Mutational analysis of a minibinder against RPB7

The starting design is a 70-residue helical minibinder directed at RPB7, a subunit of DNA-directed RNA polymerase II, from Cryptophyceae. All structures and effects described here come from computational assessment of the interface, and none from experiment.

Target sequence: MFYHVKKLTKNLEVDPKDYGPALNDTIKRKLTNEVDNTCSERYGFIIKVFNIDIERLEGKINPTGMNPGGTAIFKVPYDAIVFKPFRGEVLNGIVKTSAQQGLFVQCGPLQVFIAKTNLSSEDNQIVWNPEHSPPCWMSEDGKVVIQDGSHMRLRLIGVRMSNDITNANAVGTILDDYLGPLES

Starting design: DLEAILFEAISLYWEGKEEIKENGDVSEEAEEEVDDFLSEIIEILEDPDGPDKERKIQELVEEFKERIFQ

In silico complex, binder last:
Amino acid sequence: MFYHVKKLTKNLEVDPKDYGPALNDTIKRKLTNEVDNTCSERYGFIIKVFNIDIERLEGKINPTGMNPGGTAIFKVPYDAIVFKPFRGEVLNGIVKTSAQQGLFVQCGPLQVFIAKTNLSSEDNQIVWNPEHSPPCWMSEDGKVVIQDGSHMRLRLIGVRMSNDITNANAVGTILDDYLGPLES
Amino acid sequence: DLEAILFEAISLYWEGKEEIKENGDVSEEAEEEVDDFLSEIIEILEDPDGPDKERKIQELVEEFKERIFQ
Repeated sequence: MFYHVKKLTKNLEVDPKDYGPALNDTIKRKLTNEVDNTCSERYGFIIKVFNIDIERLEGKINPTGMNPGGTAIFKVPYDAIVFKPFRGEVLNGIVKTSAQQGLFVQCGPLQVFIAKTNLSSEDNQIVWNPEHSPPCWMSEDGKVVIQDGSHMRLRLIGVRMSNDITNANAVGTILDDYLGPLES
Repeated sequence: DLEAILFEAISLYWEGKEEIKENGDVSEEAEEEVDDFLSEIIEILEDPDGPDKERKIQELVEEFKERIFQ
């Protein structure tokens, strides 16, 4: 789910060369670079930083500390839009890879793996076709092709969040009447 | 479906930001283009009087795909 999180803060280092009229732009750029496209166990994926409180900073611009080498540290207030995934949540995604072991699906910031046991059933058989170019999962009649760019609706069956984005992952299923490839 | 198109848009944005982080040599103009994409989507969503949010976001998604996936 997407959330607006308020009253966040970040400590930023600013070089003396940027203390002039461009300080505000430097702070906004550095905050965005350090916080956007990151994740945490507490807040999930940080999508966008906004409402950077420059007016408070400008009115009381005193560094909270100094690093060796003459840089200053500013404590910068801001808000963020975040995405926090939950087990059992139904998500929309785009297939990134159709591989023999299953599907890799991108659902916003979250990568979701759908194992082959979670993508095919007796009532809706999806089979691995190594002869397709590129190889992919598809229905036996060929009407449904699941490849890079295919739209997918899935349910999360496991979620692991982390403070390191490379360790954030999830597993999902499309074995339900209203899940699976979306017609486009 | 607005939710499905929004998830597609966020997926494209996130992939663009990850490419910027991995390559390191991406121009500031390309980085701004990715940030502007998300900012325009947020503006459409937050406009209480805005009509046709789904269509507007889908058009932005298609334009972004053309610029990024040459």

The binder lays its first helix across a surface made mostly of strands and loops. Its Phe7 sits among target Phe2, Phe83, Leu91, Asn92 and Cys107, while its Ser11 hydrogen-bonds to the target backbone at Gln106 and Gly108. Further along, binder Trp14 rests against target Asn37, Phe45, Ile47, Pro109 and Ile165, and binder Glu15 forms a salt bridge with target Lys96. From the second helix, Leu38 and Ile42 reach the region around target Lys48. Each mutant is made from the best design so far, the incumbent, and compared with it.

1. Glu18 to Met, in the first helix, ranks better than the starting design. The glutamate only grazes target Asn37 and Ile165, whereas methionine packs against Ile165. A flexible, nonpolar side chain probably suits this hydrophobic neighbour better than a carboxylate does. Although binder Ile42 loses contact with target Ile81, the mutant becomes the incumbent.

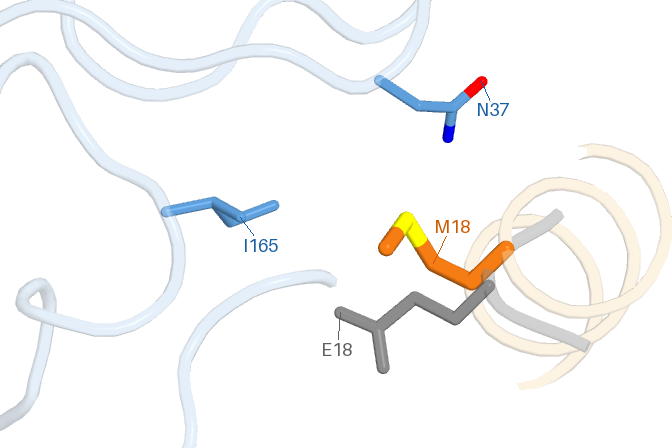
Binder Glu18 to Met beside target Asn37 and Ile165, with the old side chain in gray, the new one in orange and target residues in blue. In every panel, a dashed line is a polar contact in that particular model; the description keeps to bonds found in a majority of the models.

2. Ser11 to Asn ranks far worse. In the incumbent, this first-helix serine lies against target Gln106 and Gly108 and hydrogen-bonds to the Gly108 backbone; with asparagine, the binder cannot be placed reliably. So close to the target's main chain, there may be too little room for the longer amide. Serine stays.

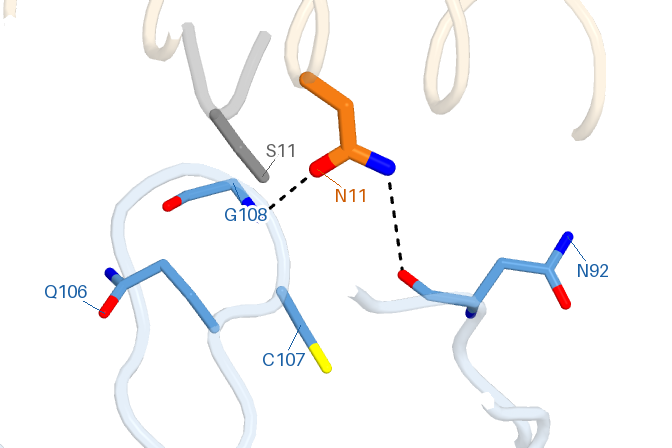
Ser11 to Asn, with target Asn92, Gln106, Cys107 and Gly108.

3. Phe7 to Met outperforms the incumbent in silico and is carried forward. Methionine keeps the ring's contacts with target Phe2, Phe83, Asn92 and Cys107, giving up Leu91 and gaining Gly108. Its flexible chain plausibly follows the contours of this largely hydrophobic pocket more closely than a rigid ring can.

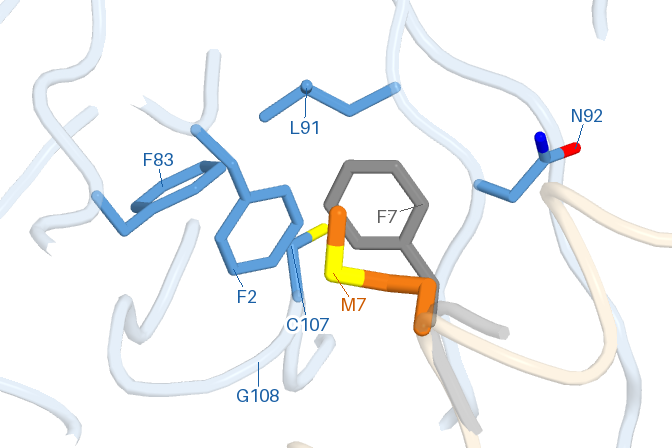
Phe7 to Met, with target Phe2, Phe83, Leu91, Asn92, Cys107 and Gly108.

4. With Met7 to Thr, the design ranks far worse. Threonine still meets target Asn92 and Cys107 but no longer reaches Phe2, Phe83 or Gly108. The likely cost is leaving the pocket's aromatic residues uncovered while bringing a hydroxyl into nonpolar surroundings. Methionine is retained.

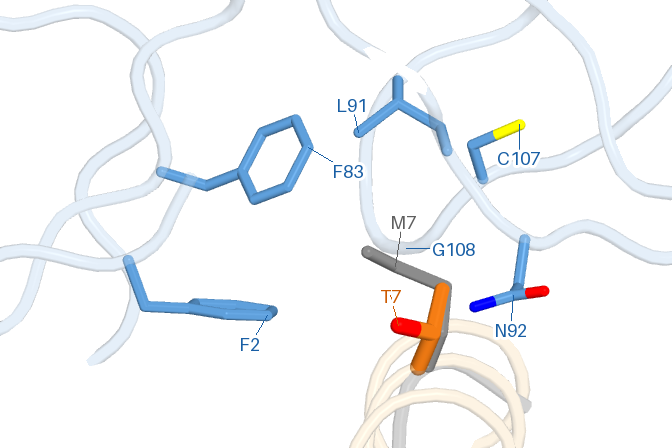
Met7 to Thr, with target Phe2, Phe83, Leu91, Asn92, Cys107 and Gly108.

5. Ser39 to Thr, in the second helix, leaves the ranking essentially unchanged. Both residues make only glancing contact with target Lys48, so the added methyl group appears to have little to act on. The mutation is not adopted.

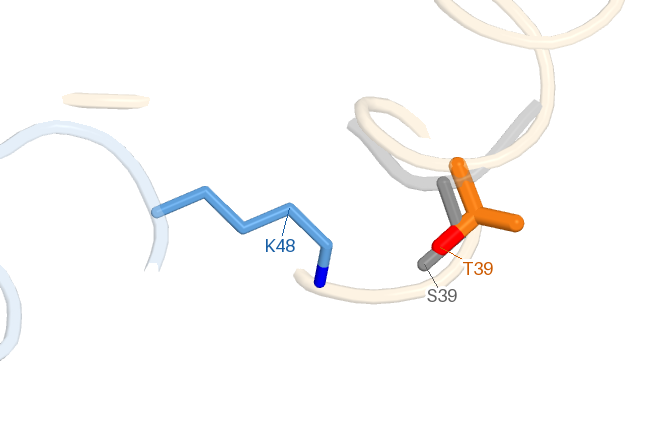
Ser39 to Thr, with target Lys48.

6. Trp14 to His underperforms in silico by a wide margin. Tryptophan spans target Asn37, Phe45, Ile47, Pro109 and Ile165, while the histidine mutant has no dependable predicted placement. Histidine is also aromatic, but its polar ring may be a poor match for this mostly hydrophobic patch. The incumbent stands.

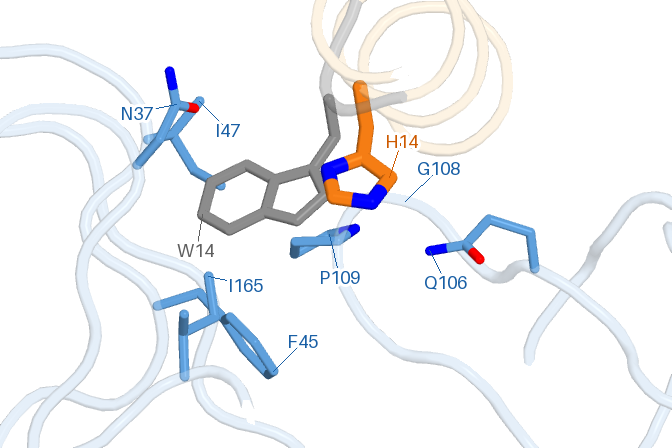
Trp14 to His, with target Asn37, Phe45, Ile47, Gln106, Gly108, Pro109 and Ile165.

7. Lys17 to Leu, in the first helix, ranks far worse and is discarded. Leucine lies against target Asn37 just as lysine does. Elsewhere, binder Leu6 and Ile10 gain contact with target Phe2 and Ile47, respectively, and binder Asp35 forms a salt bridge with target Lys48. Meanwhile, binder Met7, Glu8 and Ser11 lose their respective packing against target Asn92, Ile94 and Gly108. These mixed shifts do not account for so large a drop.

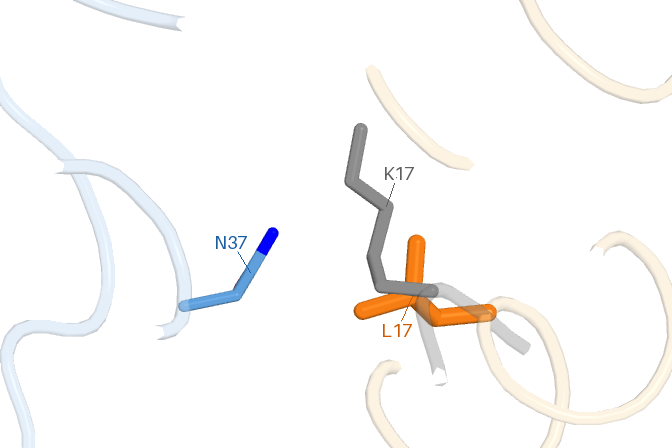
Lys17 to Leu, with target Asn37.

8. Combining Ser11 to Thr, Trp14 to Glu and Lys17 to Phe gives a mutant that ranks far worse. The original residues engage target Gly108, the patch around Phe45 and Ile47, and Asn37, respectively; once they are replaced, the modelled arrangement is uncertain. A charge on the hydrophobic patch is a plausible liability, but this mutant cannot separate the three effects. None of the mutations is kept.

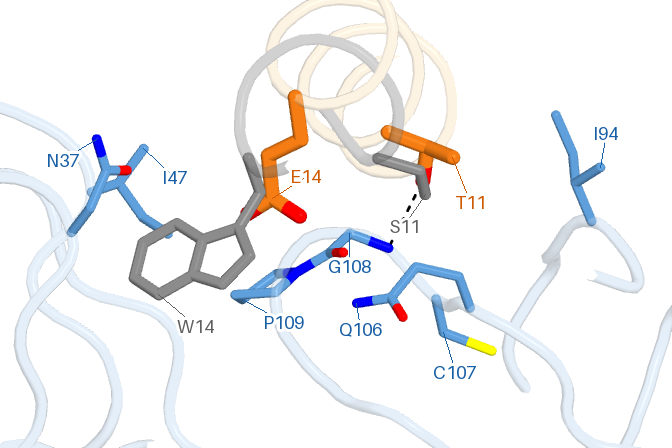
Trp14 to Glu and Ser11 to Thr, with target Asn37, Ile47, Ile94, Gln106, Cys107, Gly108 and Pro109.

9. Met7 to Ala ranks worse, so methionine again remains. Of the pocket residues, alanine touches only target Asn92, and binder Ala4 and Ser11 also lose packing against target Asn92 and Gly108, respectively. An underfilled pocket is the likely cause. Alanine costs less than threonine despite being smaller, perhaps because it favors a helix and introduces no polar group.

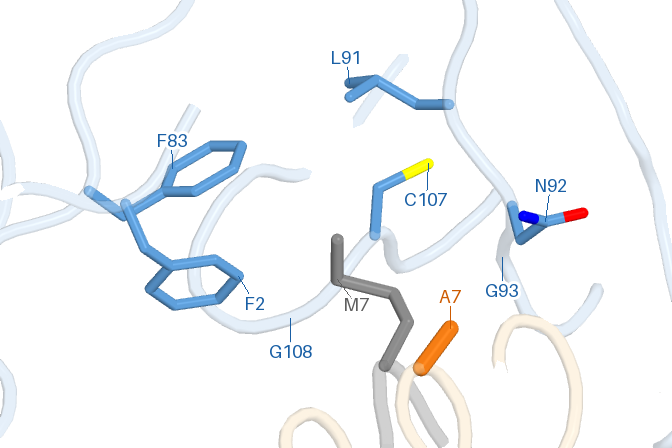
Met7 to Ala, with target Phe2, Phe83, Leu91, Asn92, Gly93, Cys107 and Gly108.

10. Together, Ile10 to Val, Glu15 to Leu and Leu38 to Ile outperform the incumbent in silico. Val10 keeps target Phe2 and Gly108 and adds Ile47, which Ile38 in the second helix also picks up alongside Lys48. Leu15 trades the salt bridge with target Lys96 for packing against Lys96 and Gln106. Binder Ser11 gains contact with target Ile94 and a hydrogen bond to the Gln106 backbone, and binder Leu6 meets target Phe2. Packing is lost between binder Ala4, Glu8 and Ser11 and target Asn92, Ile94 and Gly108, respectively. A closer nonpolar fit may explain the gain, though no single mutation can be credited. All three enter the new incumbent.

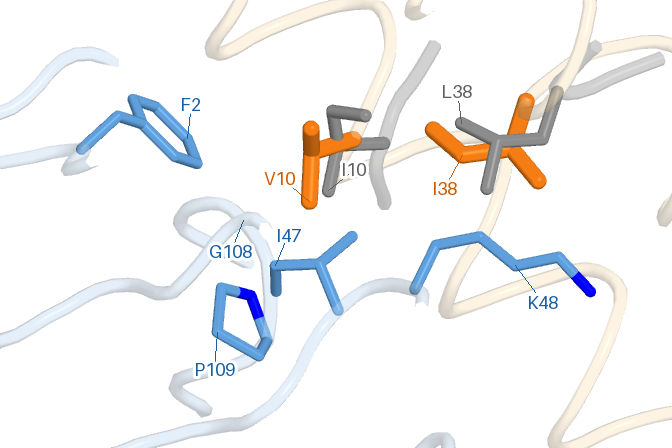
Ile10 to Val and Leu38 to Ile, with target Phe2, Ile47, Lys48, Gly108 and Pro109.

11. Ser11 to Thr, now on its own, ranks about level with the incumbent. Threonine preserves the packing against target Ile94 and Gln106 and the hydrogen bond to the Gly108 backbone, but loses the bond to Gln106. Binder Trp14 gains target Gly108, while binder Leu15 slips off target Lys96. The site seems to accept either small hydroxyl-bearing residue, and serine is kept.

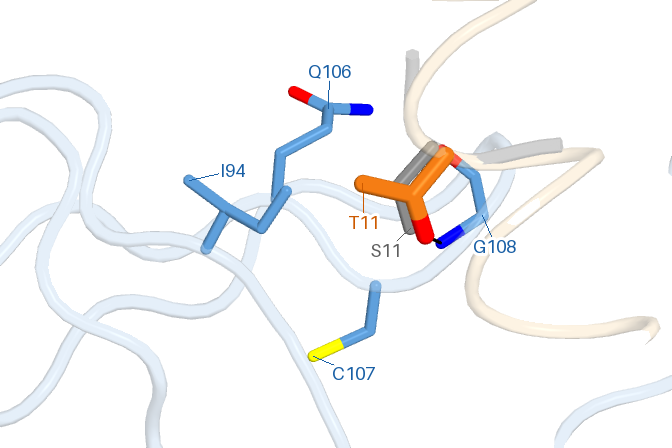
Ser11 to Thr, with target Ile94, Gln106, Cys107 and Gly108.

12. Trp14 to Ile makes no appreciable difference to the ranking. Isoleucine gives up the tryptophan's broad footprint and touches only target Gln106. Binder Glu3 gains a hydrogen bond to the target Phe2 backbone, and binder Leu15 and Lys17 meet target Ile94 and Asn37, respectively, although binder Tyr13 loses its hydrogen bond to Asn37. These adjustments may compensate. Set beside histidine, the result suggests that nonpolar character matters more here than a ring. The incumbent keeps tryptophan.

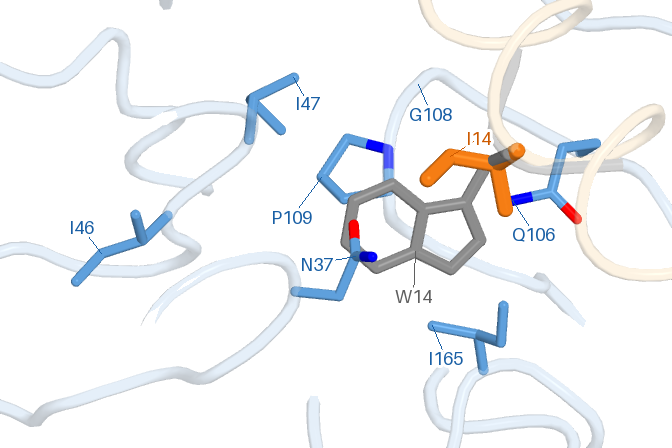
Trp14 to Ile, with target Asn37, Ile46, Ile47, Gln106, Gly108, Pro109 and Ile165.

13. The mutant carrying Glu8 to Gln, Tyr13 to Asn and Lys65 to His underperforms in silico and is set aside. Gln8 lies against target His151 as glutamate does, and position 65, in the third helix, goes from brushing His151 to making no stable contact. Asn13 loses the tyrosine's packing against target Ile47 and its hydrogen bonds to Asn37 and the Ile47 backbone. Binder Trp14 exchanges target Phe45 for Gln106, while binder Leu15 reaches target Ile94 and binder Lys17 hydrogen-bonds to target Asn37. Removing the tyrosine is the likeliest cause, but that mutation is not tested alone.

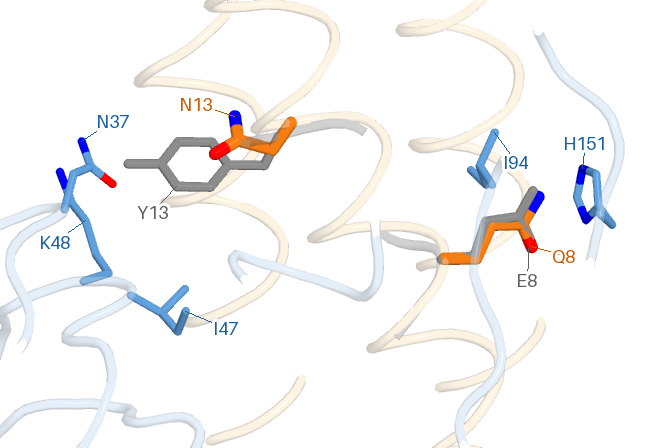
Glu8 to Gln and Tyr13 to Asn, with target Asn37, Ile47, Lys48, Ile94 and His151.

14. Met7 to His, Glu8 to Ser and Ser11 to Tyr jointly rank far worse. The incumbent uses these positions to engage the target's Phe2 and Phe83 pocket, His151, and the backbone at Gln106 and Gly108; no trustworthy complex emerges for the mutant. A polar ring in the pocket and a bulky one against the backbone could each be responsible. The incumbent is unchanged.

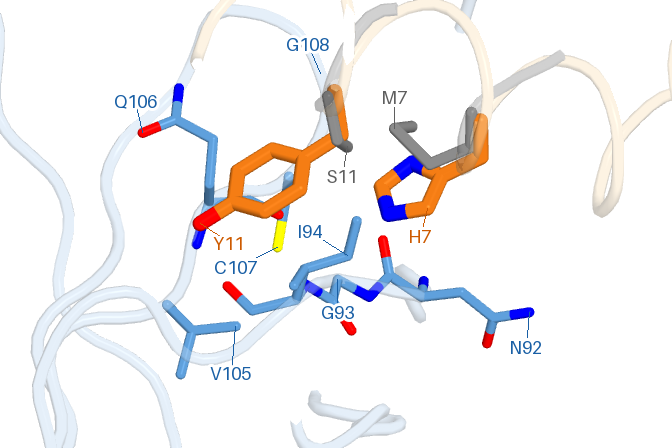
Ser11 to Tyr and Met7 to His, laid onto the incumbent's pose, with target Asn92, Gly93, Ile94, Val105, Gln106, Cys107 and Gly108.

15. Ser11 to Trp also ranks far worse and is not retained. Serine fits against target Ile94 and Gln106 and bonds to the backbone at Gln106 and Gly108, whereas the tryptophan mutant's position on the target is unresolved. The indole probably cannot fit where the helix approaches so closely, consistent with the result for asparagine.

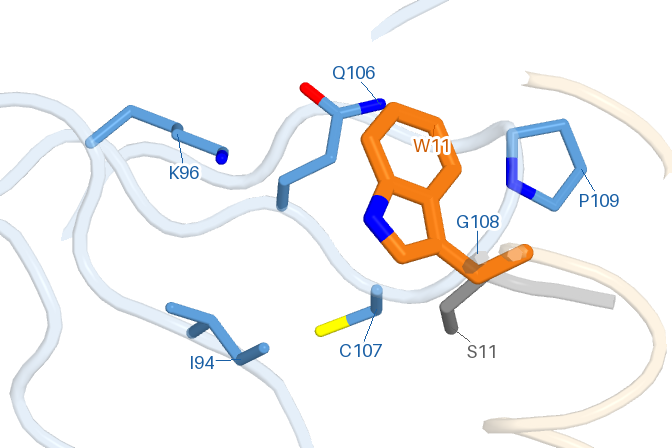
Ser11 to Trp, with target Ile94, Lys96, Gln106, Cys107, Gly108 and Pro109.

The best design overall is mutant 10, which carries Phe7 to Met, Ile10 to Val, Glu15 to Leu, Glu18 to Met and Leu38 to Ile. It ranks far better than the start, and its interface is predicted with confidence.

Final design: DLEAILMEAVSLYWLGKMEIKENGDVSEEAEEEVDDFISEIIEILEDPDGPDKERKIQELVEEFKERIFQ

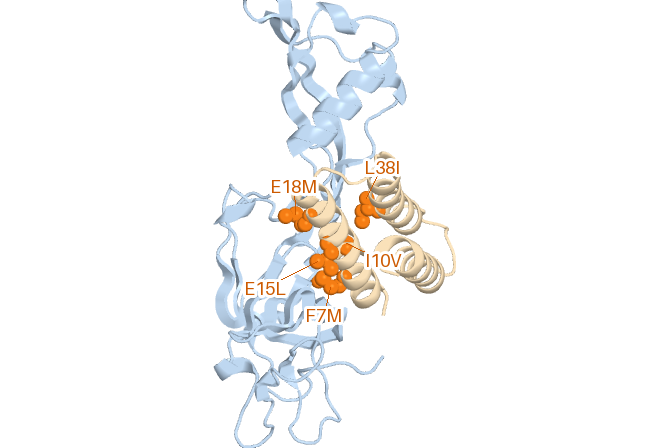
The final complex, with the target in pale blue, the binder in pale orange and side chains that differ from the start as orange spheres.

Against this target, the predictions favor an interface carried by the binder's first helix. Position 7 calls for a long hydrophobic side chain that reaches target Phe2 and Phe83, with methionine preferred to phenylalanine. Position 11 suits serine or threonine, hydrogen-bonded to the target backbone at Gly108. Position 14 accepts nonpolar tryptophan or isoleucine, and Tyr13 is probably worth keeping for its contacts with target Asn37 and Ile47. Val10, Leu15 and Ile38 are favored as a set, and the second helix adds support around target Lys48 and Phe50 through Ile42 and Glu46. Methionine is preferred to glutamate at position 18, although its contact with target Ile165 is not a steady feature of the final model. The predictions argue against short side chains at position 7, anything larger than threonine at 11, polar residues at 14, and leucine in place of Lys17.